# Side-chain replacements in a nanobody directed at an IPExxxVDY family protein

A site that mixes exposed hydrophobic groups with acidic side chains poses a chemical dilemma: covering the former is favorable, but stripping water from the latter is costly. The target, an IPExxxVDY family protein from Flavobacteriaceae, presented such a surface to a nanobody.

Target sequence: MRTFKLDFDDFLDDDFELLAIHTTLESYHLAYFMNLTFDIQFKKSELIQDFDFYEFNDEKNKSLWNLVANKGVQEQADTLEEQSTLFFEAKSNRVYLLPEYKKVDYLVKIEHNTYNTQNLISKMNTIPQIITTFVIDVPTLKSKNNLIFY

Starting nanobody: QVQLVESGGGLVQAGGSLRLSCAASESTLFLNKMGWFRQAPGPEREFVATIKWKIGVAYYRNSVKGRFTISRDNAKNTVYLQMNNMKPEDTAVYYCAALYVRFGAIPELNLYWGQGTQVTVSS

Modelled complex:
Amino acid sequence: MRTFKLDFDDFLDDDFELLAIHTTLESYHLAYFMNLTFDIQFKKSELIQDFDFYEFNDEKNKSLWNLVANKGVQEQADTLEEQSTLFFEAKSNRVYLLPEYKKVDYLVKIEHNTYNTQNLISKMNTIPQIITTFVIDVPTLKSKNNLIFY
Amino acid sequence: QVQLVESGGGLVQAGGSLRLSCAASESTLFLNKMGWFRQAPGPEREFVATIKWKIGVAYYRNSVKGRFTISRDNAKNTVYLQMNNMKPEDTAVYYCAALYVRFGAIPELNLYWGQGTQVTVSS
């Protein structure tokens, strides 16, 4: 029997760095401080419904930056619940972009990164209210396909 | 459904050149990357080259680096593979591939393939 083996992982494996961030900052504040610190222009994107998502396309360096909340909310109507028009409460489930890293608040994905990684972490740590920043070893992630945004 | 239309295959002498084209039938709005795979006699379809659509960065199988160049034309929704200094081991059916991604609660990965085009390199 002939089986076709597809090199799908090689097709999916992009050259990117992945940072994990612990912070008390809201997503819009973190995006703002990163814009100042790195001289970039994160803009909010609606392409990822359940997670706060920001993007900066650095055309000069052919680099793509994404800031994404690791914790999101997926809304779900109860099947057994009667709803009042004045006091409608949709049930919601907490969802994680990377379930292996539930304590991480935000992820930064940089495709074709031009920064030295240690300098990147050092500059991140100058931002007020950043608790920690560290690199995630992407090959060890079971959920790495969740980082394929578009 | 996205359709991929390939062209440019054929017969070439060793050391020669060919250029493959692949046009996508639909918008590139959710297009993550396009690329080329090839299948010689045997069980495996092997990676040749890919281009990340949004940033234009290319990645190559080691055996084709320096000989093959992948490029894109955003206006035509088209990817190209320029194949120079071709060798008999480049003989294969070449398939265009496109990865589309729509992100809801989880990403929906949609991989589309062309019908393939034969490339034959004679000694």

Residues were numbered sequentially along each chain, without an antibody numbering scheme. The site included the target's N-terminal segment (L6, F8, F11 and nearby aspartates), a strand surface (E55, K62, L64, E111) and its C-terminal tail (N145 to Y150). All structures and binding effects were computed rather than measured, and may be mistaken. Each mutant was made from, and compared with, the parent sequence, meaning the best design up to that point.

## 1. K54E+L111M

The predicted effect of K54E+L111M was strongly negative. In the parent sequence, K54 in CDR2 formed a salt bridge with target E55, lay against L64 and hydrogen-bonded to Y150, while L111 in CDR3 touched target F8 and F11. The mutant could not be placed reliably on the target. Charge repulsion was a plausible cause, but this pair did not separate the two replacements.

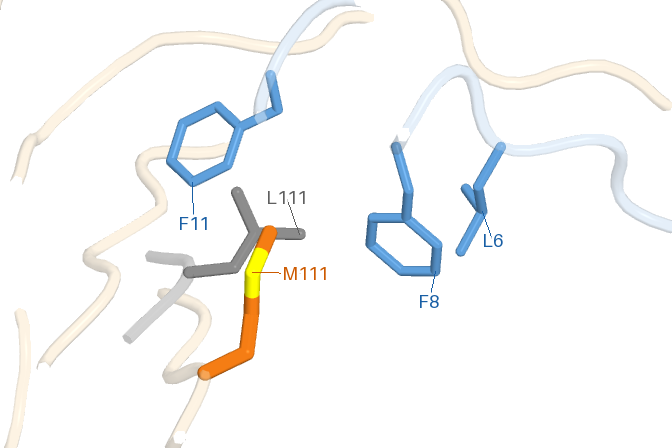
L111M near target L6, F8 and F11, with the old side chain gray, the new one orange and target residues blue. Each close-up shows one of several predicted models, with close polar atoms joined by dashes; the text follows the consensus of the predictions, so the two can differ.

## 2. N32I

N32I underperformed by a wide margin in silico. The CDR1 asparagine had hydrogen-bonded to the backbone of target Y150. Isoleucine touched target I148 and Y150, but its side chain cannot form hydrogen bonds, and the nonpolar contact apparently did not compensate.

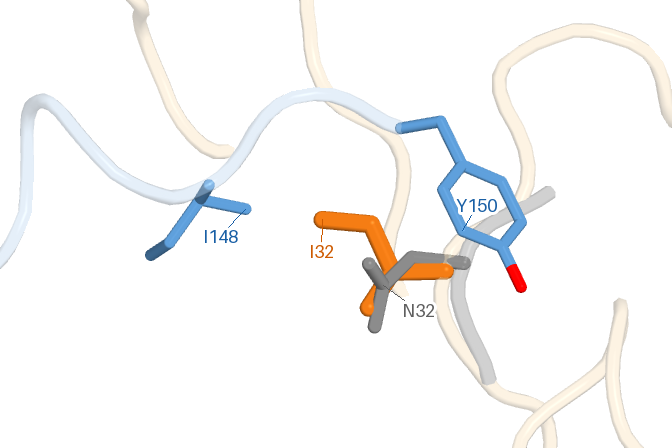
N32I beside target I148 and Y150.

## 3. K33R

K33R outperformed the starting nanobody in silico and became the parent sequence. Arginine at this CDR1 position preserved the lysine's contact with target F11, its hydrogen bond to that residue's backbone and its salt bridge with D14, and it also reached target L12. Its longer side chain and broad charged group may have suited this mixed acidic and hydrophobic stretch. Elsewhere, binder N32 gained a hydrogen bond to the target F149 backbone, while framework contacts with target F4 and L6 were lost.

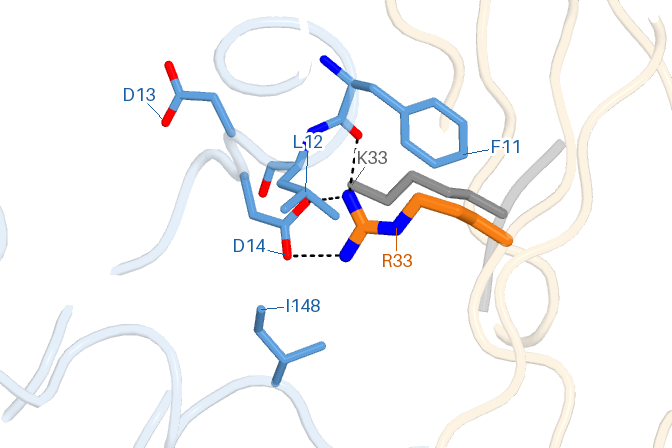
K33R among target F11, L12, D13, D14 and I148.

## 4. K52R+P107Q

For K52R+P107Q the predicted effect was positive, and both replacements joined K33R in the parent sequence. In CDR2, K52 had formed salt bridges with target D14 and E111; arginine kept only the latter but added a hydrogen bond to the target Y150 backbone. In CDR3, P107 had rested against target N146, whereas glutamine hydrogen-bonded to the backbone of N145 and I148. Both new side chains thus engaged the main chain of the target's tail, a likely source of the gain, although neither could be credited alone.

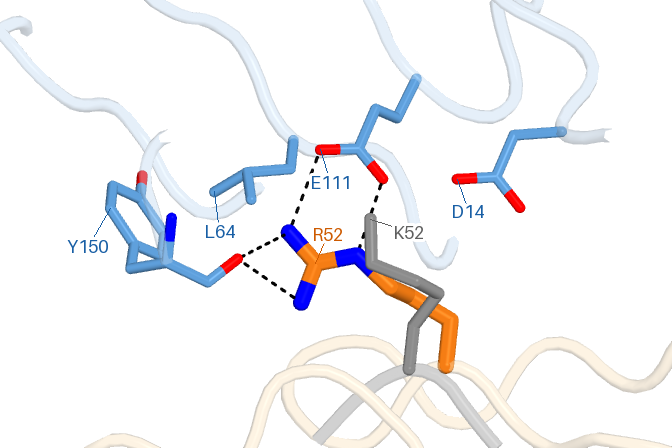
K52R with target D14, L64, E111 and Y150.

## 5. L99D+L111F

L99D+L111F severely underperformed in silico. The CDR3 leucines had met hydrophobic target residues, position 99 touching L12 and position 111 touching F8 and F11. No dependable binding arrangement emerged for the mutant. A carboxylate in nonpolar surroundings, an oversized ring, or both could have been responsible.

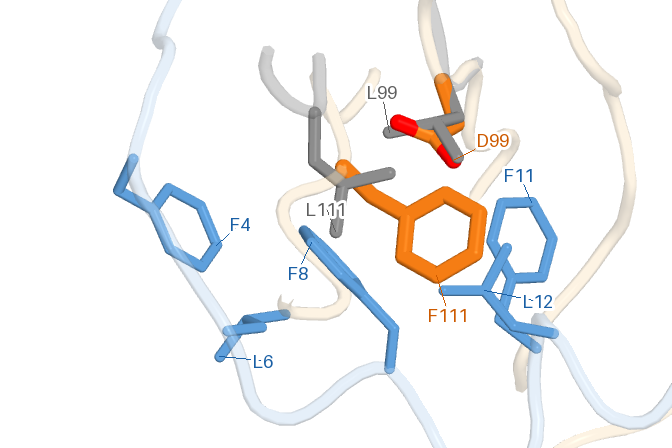
L99D+L111F laid onto the earlier design's pose, with target F4, L6, F8, F11 and L12.

## 6. I106N

I106N was essentially neutral in the prediction and was not retained. The CDR3 isoleucine had lacked a consistent target partner, whereas asparagine hydrogen-bonded to target Q74. An exposed hydrogen bond often merely replaces one with water, which might explain the absence of a gain.

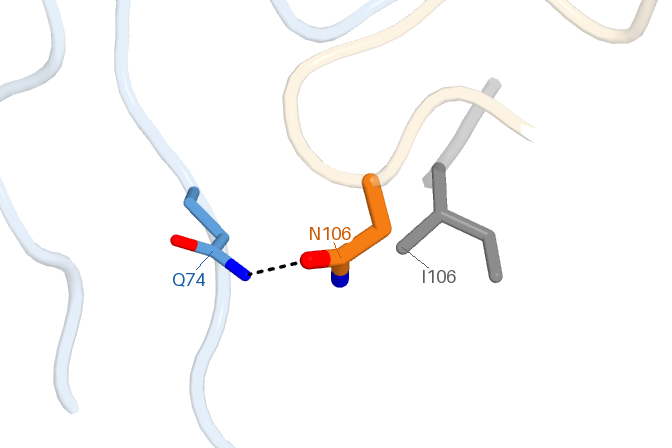
I106N beside target Q74.

## 7. N32T

N32T had a negative predicted effect. Like isoleucine, threonine touched target I148 and Y150 but lost the hydrogen bond to the Y150 backbone, and binder R33 also lost its bond to target F11. The penalty was milder than for isoleucine, though against a different parent sequence. Both results suggested that the reach and geometry of the asparagine amide mattered.

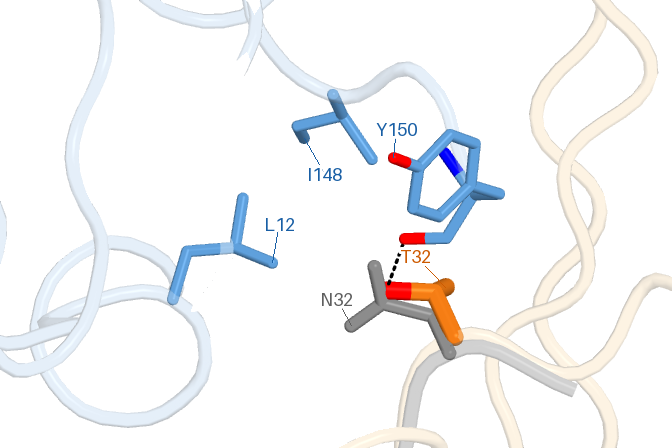
N32T with target L12, I148 and Y150.

## 8. R52D+G56S

The mutant R52D+G56S greatly underperformed the parent sequence in silico. Aspartate gave up the arginine's salt bridge with target E111 and its hydrogen bond to target Y150, and placed a negative charge near E111. Position 56 in CDR2 only grazed target K62, whether glycine or serine. The charge reversal was therefore the likelier cause, although it was not tested alone.

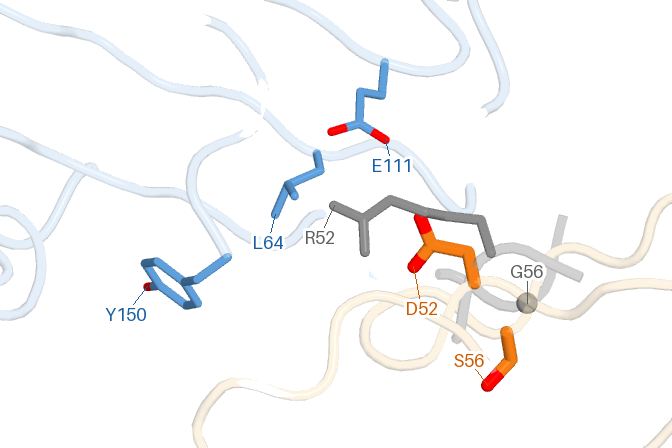
R52D+G56S with target L64, E111 and Y150.

## 9. G56N+F103Y

G56N+F103Y performed on a par with the parent sequence in silico and was set aside. Binder position 56 again remained at the fringe of target K62. In CDR3, tyrosine kept the phenylalanine's contacts with target I48 and F149, lost L97 and hydrogen-bonded to the N146 backbone. Meanwhile, binder R33 lost its salt bridge with target D14, so gains and losses may have cancelled.

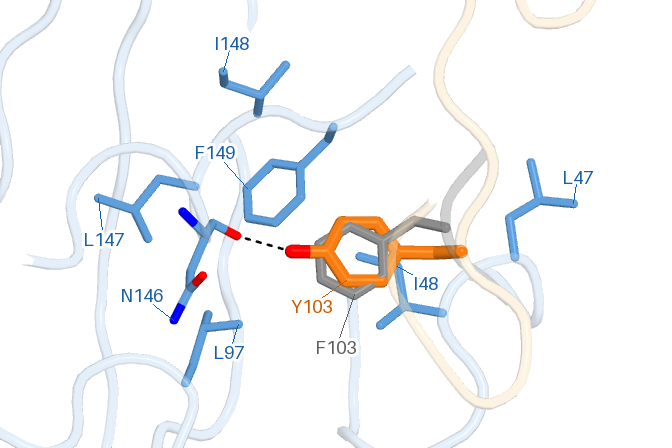
F103Y amid target residues including I48, L97, N146 and F149.

## 10. G35D+L99H

A large negative effect was predicted for G35D+L99H. G35 in CDR1 had lightly brushed target F11, and binder L99 had touched target L12, but neither new side chain held a lasting contact. The nanobody shifted, and its R33 lost its interactions with target F11 and D14. Added bulk or polarity beside this hydrophobic patch probably disturbed the fit, with each replacement's share unresolved.

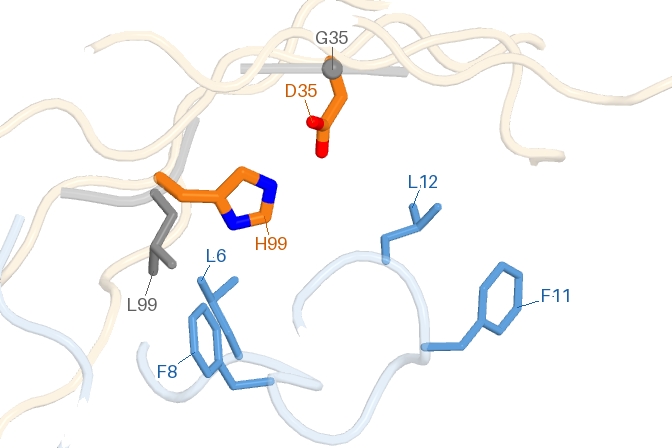
G35D+L99H with target L6, F8, F11 and L12.

## 11. K54E

On its own, K54E underperformed heavily in silico. Glutamate still touched target Y150 but lost the lysine's salt bridge with target E55 and its contact with L64. Turning an attractive charge pair into a repulsive one was the simplest explanation. This replacement could also have accounted for the first mutant's result, leaving the effect of L111M unknown.

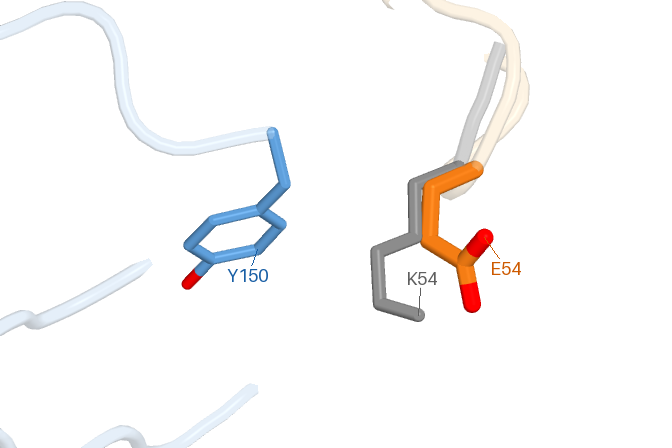
K54E beside target Y150, with the old binder laid onto the new pose.

## 12. G35Y

The predicted effect of G35Y was sharply negative. Glycine had sat just within reach of target F11, and the mutant yielded no trustworthy complex from which to read contacts. Together with the earlier mutant containing G35D, this suggested that the position had little room for a side chain, whether at the interface or within the nanobody's own fold.

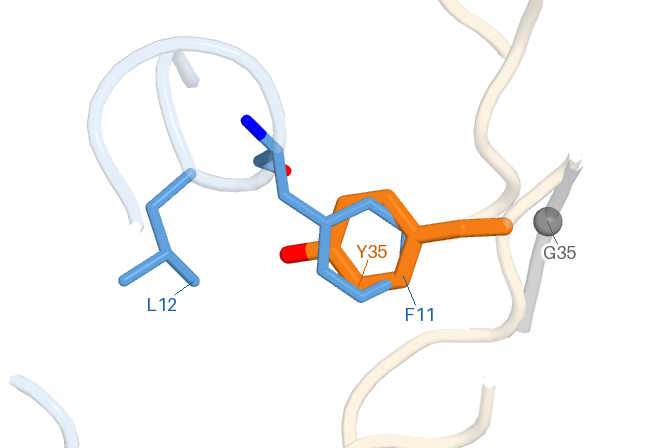
G35Y laid onto the earlier design's pose, near target F11 and L12.

## 13. L111I

L111I outperformed the parent sequence in silico and was carried forward. Isoleucine touched target F8 and F11 just as leucine had, so its partners alone did not explain the gain. Branching closer to the backbone may have subtly reseated the target's N-terminal segment. Consistent with this, binder R33 switched its salt bridge from target D14 to D13, binder Y59 also reached D13, and binder F47 lost contact with target D10 and F11.

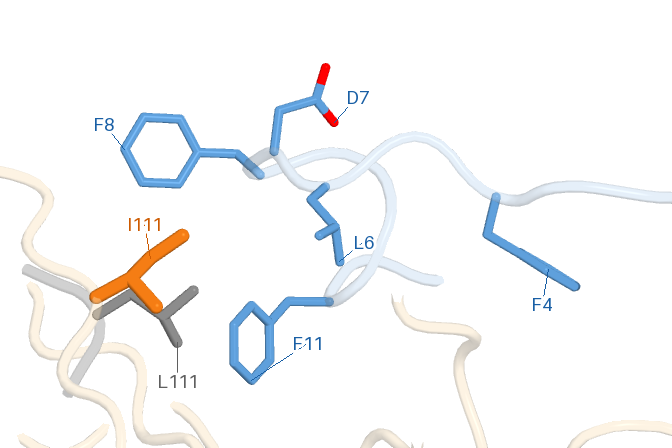
L111I with target F4, L6, D7, F8 and F11.

## 14. Y100L

Y100L left predicted binding about the same, and the parent sequence stood. Neither side chain at this CDR3 position engaged the target persistently, which probably explained the tolerance. Binder N32 moved its hydrogen bond from the backbone of target Y150 to that of F149, remaining attached to the tail.

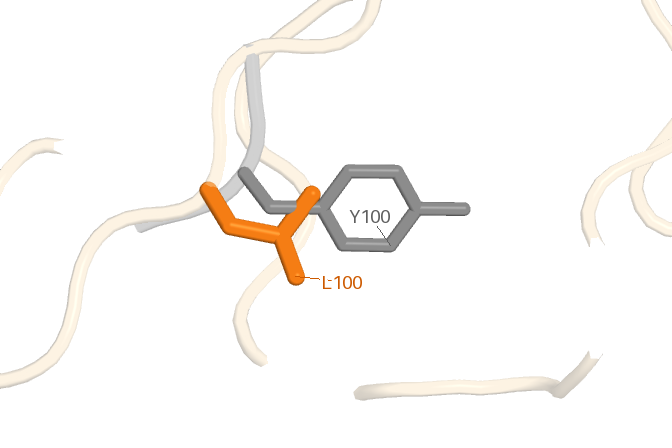
Y100L, with no target residue close enough to be drawn.

## 15. L31I

L31I underperformed in silico and was not kept. Neither isomer at this CDR1 position had a regular target partner, so direct contacts offered no explanation. An indirect effect through loop shape was possible: binder R33 lost its salt bridge with target D13, and several CDR3 contacts were rearranged.

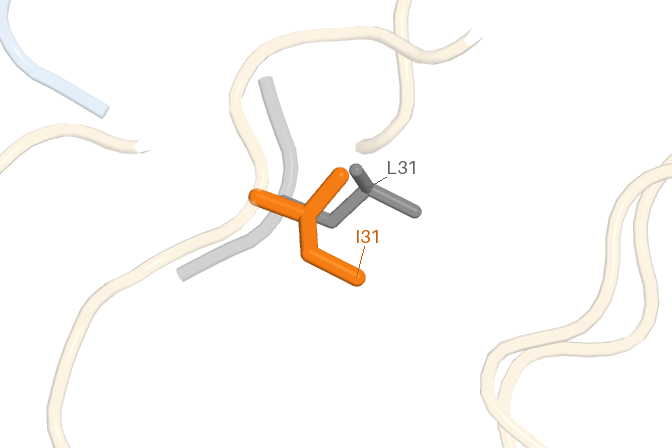
L31I, without any target residue near enough to show.

## The resulting design and the demands of the site

The best design carried K33R+K52R+P107Q+L111I. It far outperformed the starting nanobody in silico, and its interface was modelled with confidence.

Final sequence: QVQLVESGGGLVQAGGSLRLSCAASESTLFLNRMGWFRQAPGPEREFVATIRWKIGVAYYRNSVKGRFTISRDNAKNTVYLQMNNMKPEDTAVYYCAALYVRFGAIQELNIYWGQGTQVTVSS

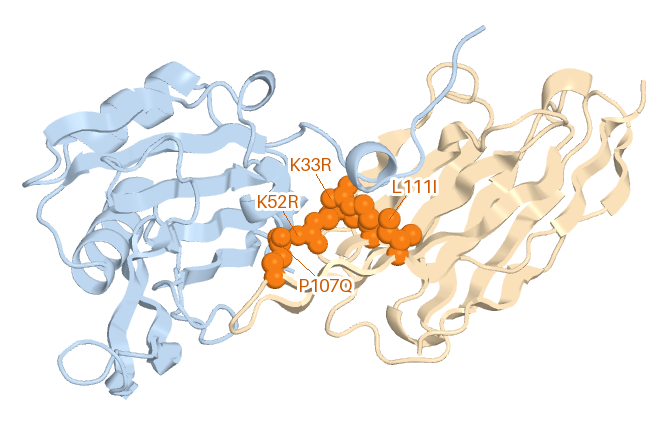
The whole final complex, with the target pale blue, the binder pale orange and the side chains that differ from the start as orange spheres.

The predictions favored a hydrophobic surface, formed by binder F37, L99, I111 and W113, over target L6, F8 and F11, with isoleucine preferred to leucine at position 111. Around it they favored positive charges, with binder R33, R52 and K54 meeting target D13, E111 and E55, respectively. The target's tail called for both hydrogen bonds to its backbone, supplied by binder N32, R52 and Q107, and nonpolar cover, supplied by binder V101, F103 and L109.

Binder positions 56, 100 and 106 tolerated change without evident benefit, as did the exchange of one aromatic ring for another at 103. The predictions argued against an acidic residue at 54, loss of the amide at 32, bulk at 35 and isoleucine at 31. On the weaker evidence of paired replacements, they also disfavored an acid at 52 and polar side chains at 99.